Engineer: What is the target?

Analyst: The addiction module toxin RelE from Bacteroidota, or possibly one domain of it.

Engineer: And the site?

Analyst: It centres on a helical stretch from the target's Ser44 to Leu55, with Tyr29 and the loops at Glu10 to Ile13 and Leu62 to Arg66. All structures and binding outcomes here are computed, not measured.

Engineer: The target sequence is: MPIFALKKIEAIIGKQEFFEIIIDGKSQYEDFCDKIKGNQQYNSELKTILSYMDLVANLQSLPEKRFKDITLAKETVKEYEFKSKNLRAYAFHIKKTGKLVAYWGFKNSQKKDIVKFRSIKKQYLQSLEK

The starting 69-residue minibinder is: QLSRRELRRLAARFLAELRRRFPDGRLDANGDGRISAEELDRFAIRYFSRDNPVRAIRILRVVREMWRQ

Here is the predicted structure of the unmutated complex.
């Protein structure tokens, strides 16, 4: 069982709180930032996705091409996808605190990334039962 | 950390530049379809491309507030 920690995303201030996930001491957000560090287009898109999260945190509407509910029919905990041209971020609703951003990836690997995202969600929720 | 006054100064500088490029744009926020809120965000993010994400988003929030005024 991985060890999970949450860190508030300081850039996002609103009615809904956004958190990044830390898995076994590794920040998923920071690791992704390092992966794209040398790419100006991707760094611009990262900021764009953060701006979408900030809008959602302040109860603003976005079109499905930017922010999509991807919750499977059987799931009671809502799942969301934030989109730019090339980047994706995946979040799920956490009780009384808002949204936990659990995975960052590229458009090209979207199907695999959603599977990984849902695995992290399952493990995190399971960790709360102990 | 930038103060609120410094953030407003940076946001004002960006908006002044945006107004020069698009004199009839979203500066008249009557929803005429010129510069949308999404386009404002994209222009601001590009203008502040050298700032780290936290600073960029903090400035962007001030840009949005001032744009409505």
């Amino acid at each position: 069982m991985p060890i999970f920690a949450l860190k508030k995303i300081e850039a996002i201030i609103g009615k809904q709180e956004f958190f990044e996930i830390i898995i076994d001491g590794k920040s998923q957000y920071e690791d992704f930032c390092d992966k794209i560090k040398g790419n100006q287009q991707y760094n611009s898109e990262l900021k764009t996705i953060l701006s979408y999260m900030d809008l959602v945190a302040n109860l603003q509407s976005l079109p499905e091409k930017r922010f999509k509910d991807i919750t499977l029919a059987k799931e009671t905990v809502k799942e969301y996808e934030f989109k730019s041209k090339n980047l994706r971020a995946y979040a799920f609703h956490i009780k009384k605190t808002g949204k936990l951003v659990a995975y960052w990836g590229f458009k090209n690997s979207q199907k695999k990334d959603i599977v990984k995202f849902r695995s992290i969600k399952k493990q995190y929720l399971q960790s709360l039962e102990k | 950390q930038l103060s609120r006054r410094e953030l407003r100064r940076l946001a004002a500088r960006f908006l002044a530049e945006l107004r020069r490029r698009f004199p009839d744009g979203r500066l008249d926020a009557n929803g005429d379809g010129r510069i949308s809120a999404e386009e404002l965000d994209r222009f601001a993010i590009r203008y502040f491309s050298r700032d780290n994400p936290v600073r960029a988003i903090r400035i962007l929030r001030v840009v949005r507030e001032m744009w409505r005024q």

Substitutions are always in the binder, and each trial builds on the best design so far, the template. Do Arg42 to Glu and Ile57 to Val make it stickier?

Analyst: No, it is predicted to be about equally sticky. The charge reverses in helix 2 and a side chain shrinks in helix 3, but neither design has a reliable placement on the target. The start remains the template.

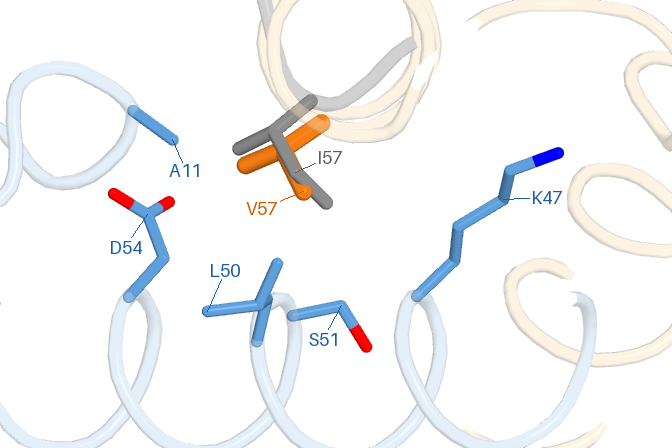
Ile57 to Val near the target's Ala11, Leu50 and Asp54, with the old side chain gray, the new one orange and target residues blue. Dashes in these pictures mark polar contacts in a single prediction; only those that persist from model to model count as bonds in the text.

Engineer: Are Ser49 to Gln and Arg61 to Ile harmful or helpful?

Analyst: Harmful, the predictions suggest. A loop residue lengthens and helix 3 loses a positive charge. With neither design convincingly docked, contacts cannot explain the drop.

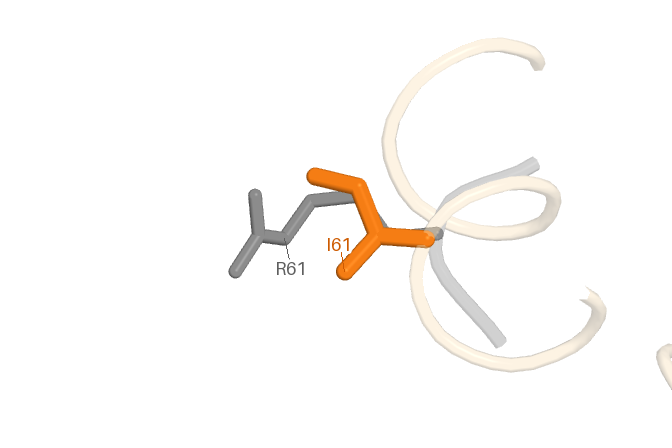
Arg61 to Ile, with the old binder laid onto the new pose and no target residue close enough to draw.

Engineer: What does Ala37 to Pro do to binding strength?

Analyst: Predicted strength is essentially unaffected. Proline restricts the backbone in helix 2, but the binder still finds no settled position. The template stays.

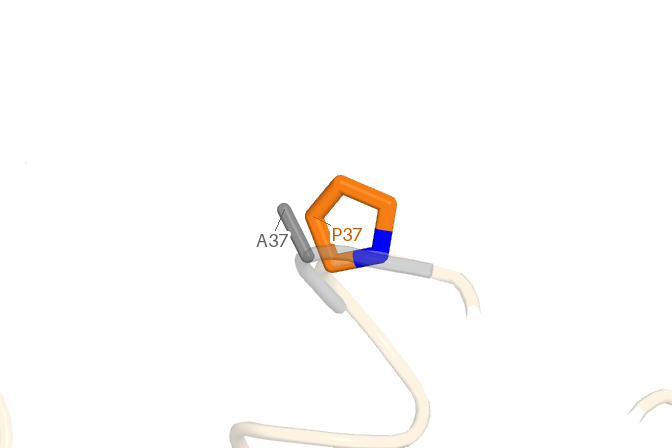
Ala37 to Pro, with no target residue close enough to draw.

Engineer: Do Arg42 to Glu and Ala56 to Thr push affinity up or down?

Analyst: Up, in the model, and a credible pose appears. Glu42 hydrogen-bonds to the target's Tyr52 and forms a salt bridge with its Arg66, which arginine would presumably repel. Thr56, in helix 3, rests against the target's Lys47. Glu42 brought no gain alongside Val57, and neither substitution is tested alone, so the pair takes the credit. This becomes the template.

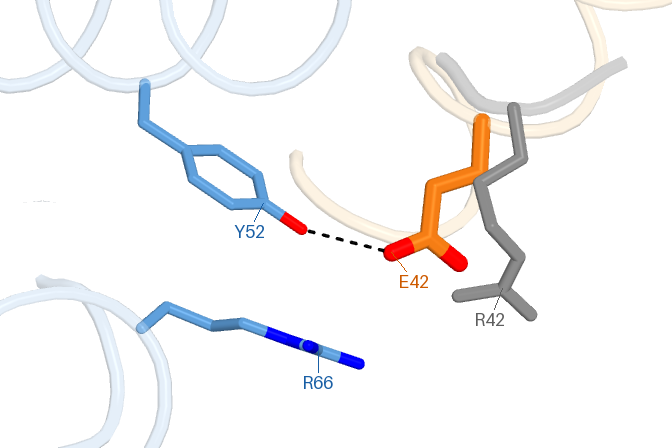
Arg42 to Glu beside the target's Tyr52 and Arg66.

Engineer: With Asp41 to Phe and Glu42 to Asp, would it lose grip?

Analyst: Yes, its predicted grip loosens sharply, and the pose becomes uncertain. In the template, Asp41 lies against the target's Ser51, where a ring may be too bulky. The shorter Asp42 may also fall short of the target's Tyr52 and Arg66. Either could be responsible.

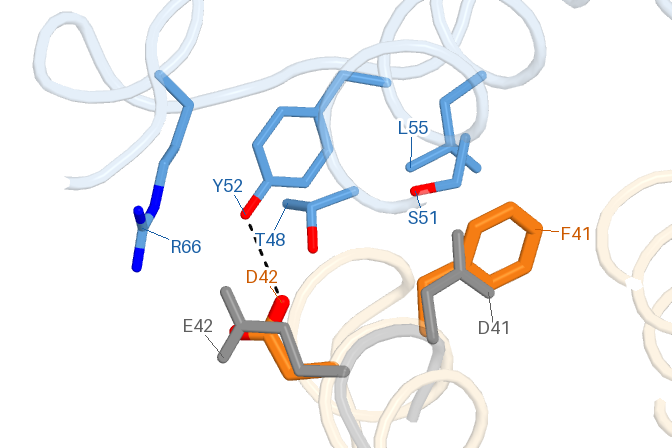
Asp41 to Phe and Glu42 to Asp near the target's Ser51, Tyr52 and Arg66.

Engineer: Is Ser49 to Gly favourable for binding?

Analyst: No, it is predicted to be strongly unfavourable, leaving no dependable pose. Ser49 makes a backbone hydrogen bond to the target's Lys47. Glycine has the same backbone atoms, so I infer that its flexibility unsettles the loop presenting them.

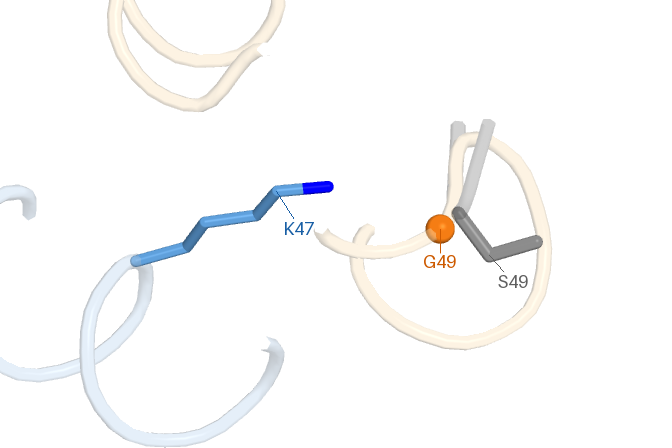
Ser49 to Gly by the target's Lys47, with the variant laid onto the earlier pose.

Engineer: Do Glu38 to Leu and Asp51 to Arg make it stickier?

Analyst: No, about equally sticky by prediction. In helix 2, Leu38 gives up glutamate's salt bridge with the target's Arg66, but still touches its Tyr52 and Pro63 and adds Leu62. The loop's Arg51 keeps the backbone bond to the target's Lys47 despite the reversed charge. Elsewhere, Ala37 leaves the target's Leu55 and Glu42 loses its hydrogen bond. Nonpolar packing may offset those losses. The template is unchanged.

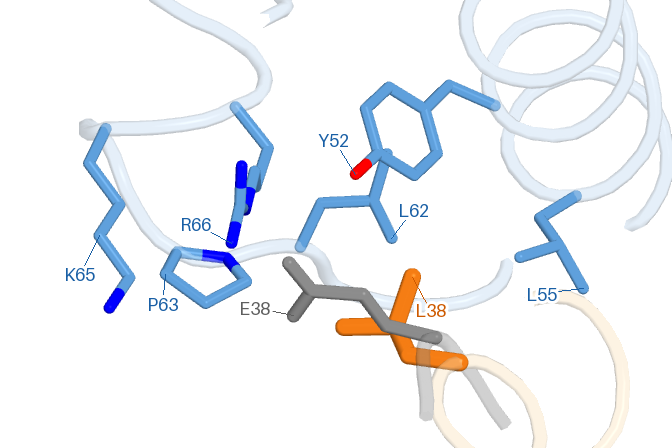
Glu38 to Leu among the target's Tyr52, Leu62, Pro63 and Arg66.

Engineer: Is Thr56 to Glu harmful or helpful?

Analyst: Very harmful, according to the model, which no longer places the binder reliably. An acid might seem a natural partner for the target's Lys47, but Thr56 packs directly against that lysine. The spot probably needs something compact and uncharged.

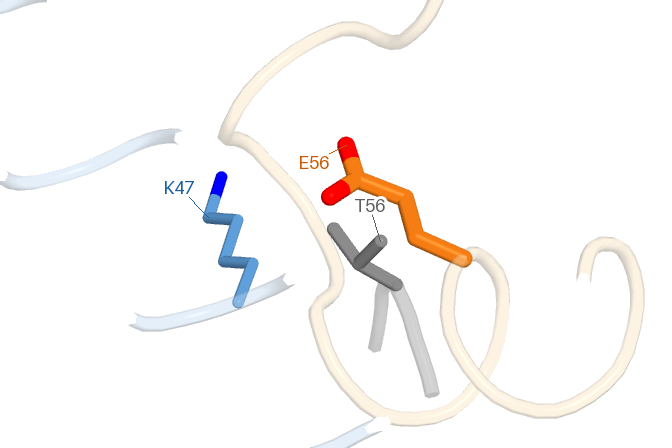
Thr56 to Glu beside the target's Lys47.

Engineer: How do Glu38 to Leu and Arg61 to Leu affect binding strength?

Analyst: Predicted strength decreases greatly, and the docking becomes doubtful. Arg61 hydrogen-bonds to the backbone of the target's Ala11, touches its Ile13 and pairs with its Asp54. Leucine can make neither polar interaction. Since Leu38 was tolerated alongside Arg51, losing Arg61 is the likelier cause, though it is not isolated.

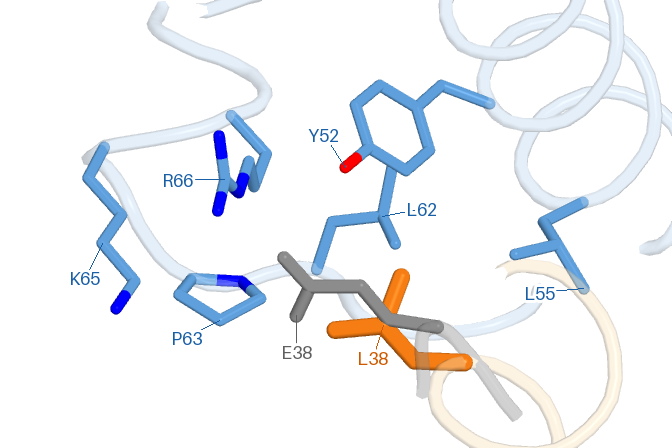
Glu38 to Leu near the target's Tyr52, Pro63 and Arg66.

Engineer: Does Arg64 to Leu move affinity up or down?

Analyst: Far down, as computed, with no trustworthy pose left. From helix 3, Arg64 forms a second salt bridge to the target's Asp54 and leans on its Leu55. Leucine could supply packing but not charge, so the salt bridge appears to matter.

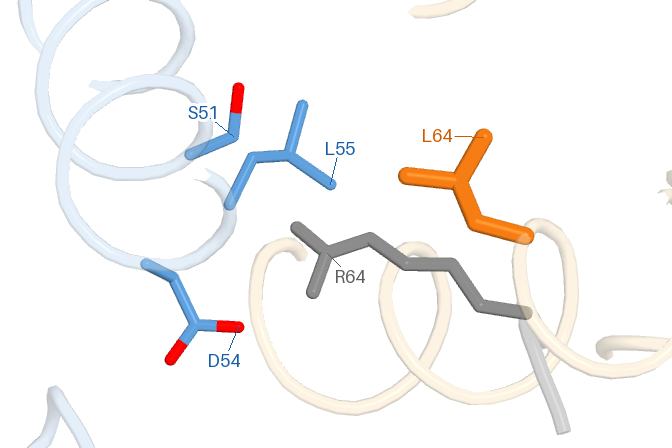
Arg64 to Leu near the target's Ser51, Asp54 and Leu55.

Engineer: Would Ile45 to Val and Leu60 to Val loosen its grip?

Analyst: No, its grip is expected to tighten. In helix 2, Val45 keeps isoleucine's contact with the target's Lys47 but drops Thr48. In helix 3, Leu60 only grazed the target's Ser51, and Val60 has no consistent partner. Arg64 gains a hydrogen bond to that serine's backbone, while Glu38 loses its salt bridge and Arg61 leaves the target's Ile13. Smaller side chains may let the helices settle better, though their separate effects are unknown. This is the new template.

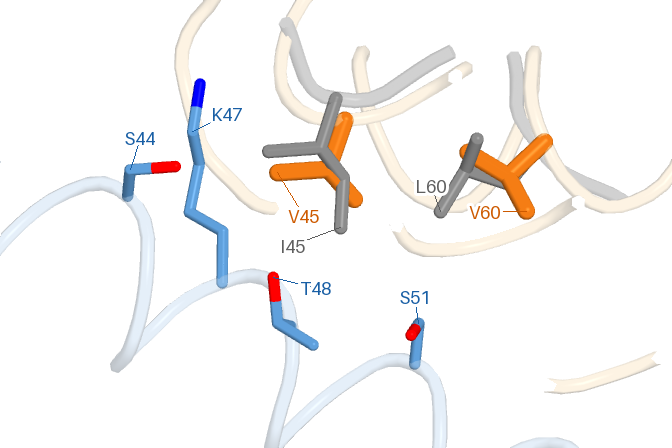
Ile45 to Val and Leu60 to Val near the target's Ser44, Lys47, Thr48 and Ser51.

Engineer: Are Asp41 to Tyr and Arg61 to Asn favourable?

Analyst: No, highly unfavourable in the prediction, and the placement becomes unclear. Asp41 now hydrogen-bonds to the target's Ser51, where a ring may again crowd. Asparagine is probably too short to bridge the target's Ala11 and Asp54, and it lacks arginine's charge. Both are suspects.

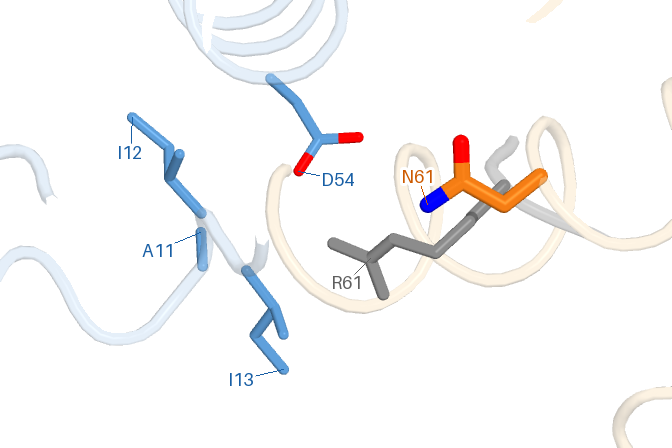
Arg61 to Asn near the target's Ala11 and Asp54, with the variant laid onto the earlier pose.

Engineer: Do Glu42 to Phe and Ile57 to Tyr make it stickier?

Analyst: No, it is modelled as much less sticky, without a convincing pose. Glu42 only brushes the target's Tyr52 and Arg66 in this template, whereas Ile57 nestles among its Ala11, Leu50, Ser51 and Asp54. Tyrosine may overfill that space, though Phe42 could contribute too.

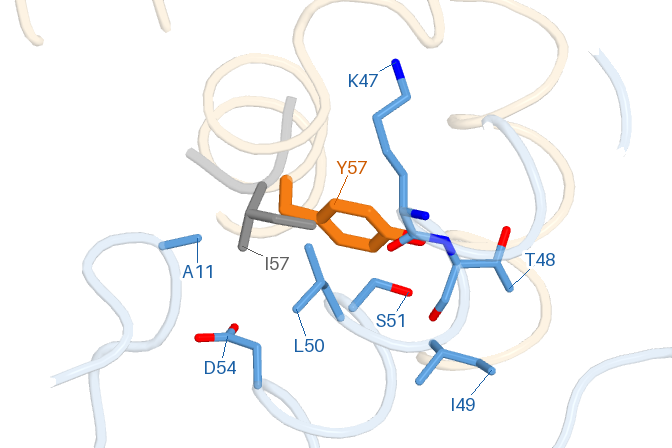
Ile57 to Tyr among the target's Ala11, Leu50, Ser51 and Asp54, with the variant laid onto the earlier pose.

Engineer: Is Val63 to Ala harmful or helpful?

Analyst: Harmful, the model indicates. Neither residue keeps contact with the target, yet Ser49 loses its backbone bond to the target's Lys47. Valine may support helix 3 within the binder, but the contacts do not settle the cause.

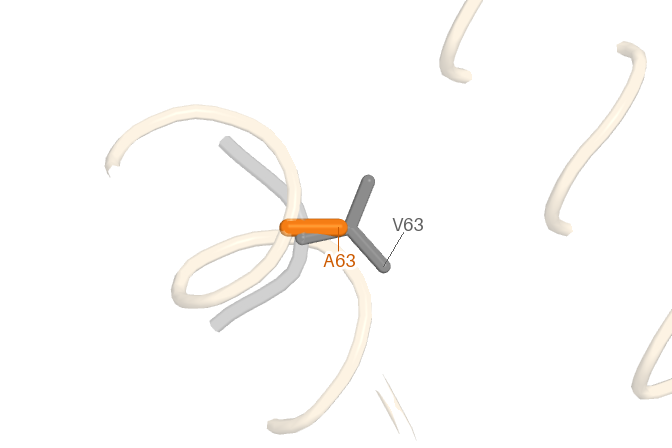
Val63 to Ala, with no target residue close enough to draw.

Engineer: What is the impact of Pro53 to Glu and Thr56 to Arg?

Analyst: Predicted binding strength falls steeply, and the pose is no longer reliable. Both original residues, in helix 3, press against the target's Lys47, and Thr56 now hydrogen-bonds to it. Glutamate removes proline's rigidity, and arginine puts a long, positive side chain beside the lysine. Either could disrupt the fit.

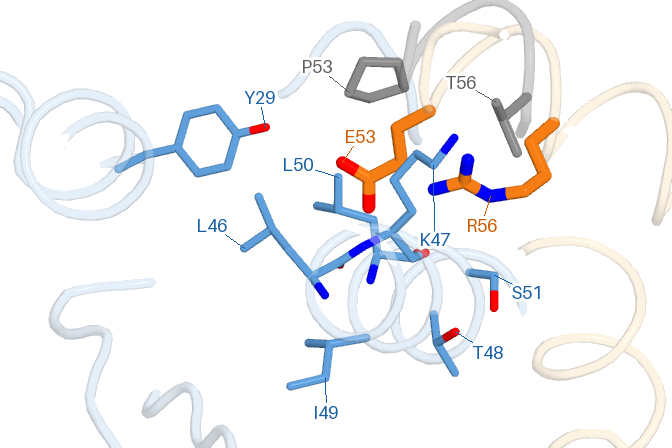
Pro53 to Glu and Thr56 to Arg around the target's Lys47, with the variant laid onto the earlier pose.

Engineer: Does Asp51 to Glu push affinity up or down?

Analyst: Up, by prediction, so it is kept. The longer acid retains the backbone bond to the target's Lys47. Glu42 now packs against the target's Thr48, while Ser49 loses its own bond to the lysine. These small shifts do not clearly explain the gain.

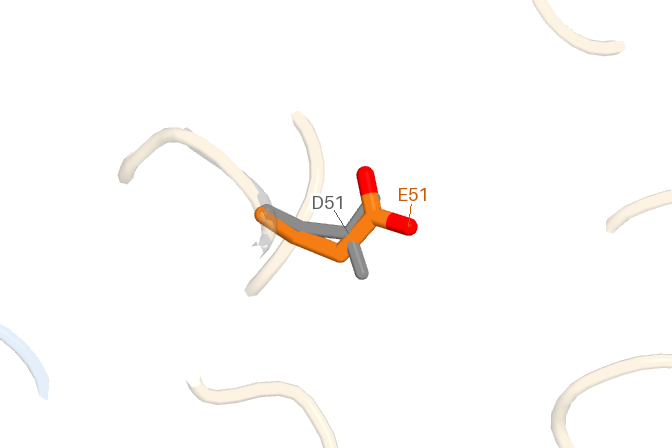
Asp51 to Glu, with no target residue close enough to draw.

Engineer: Which design is best overall?

Analyst: That one, carrying Glu42, Val45, Glu51, Thr56 and Val60. It has a confidently modelled interface and is predicted to bind far better than the start.

Its sequence is: QLSRRELRRLAARFLAELRRRFPDGRLDANGDGRISAEELDEFAVRYFSRENPVRTIRIVRVVREMWRQ

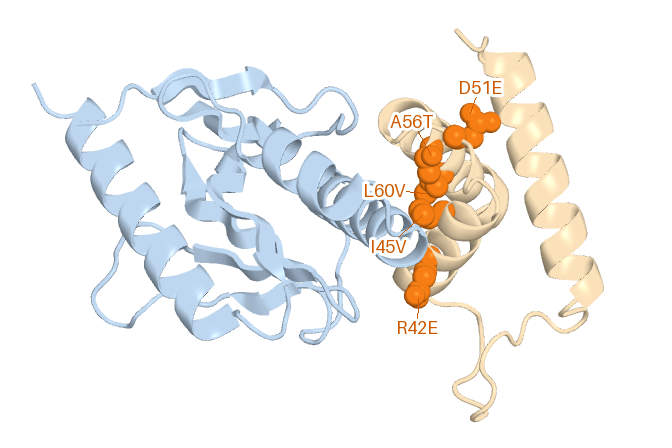
The final complex, with the target pale blue, the binder pale orange and side chains differing from the start as orange spheres.

Engineer: What does this target want from a binder?

Analyst: The predictions favor surrounding the target's Lys47 with compact side chains, here Val45, Pro53 and Thr56, plus backbone hydrogen bonds from Phe48 and Glu51. They favor long, positive Arg61 and Arg64 at the target's Asp54, a medium hydrophobe like Ile57 between its Ala11 and Leu50, and a small polar residue like Asp41 at its Ser51. Glu42 and Glu38 complete the interface at the target's Thr48, Tyr52 and Pro63, although binder positions 38 and 51 seem more forgiving.

They argue against removing either arginine, long charged side chains at binder position 56, glycine at 49 and alanine at 63. Aromatic rings at 41, 42 or 57 also look risky, though that evidence comes only from paired substitutions.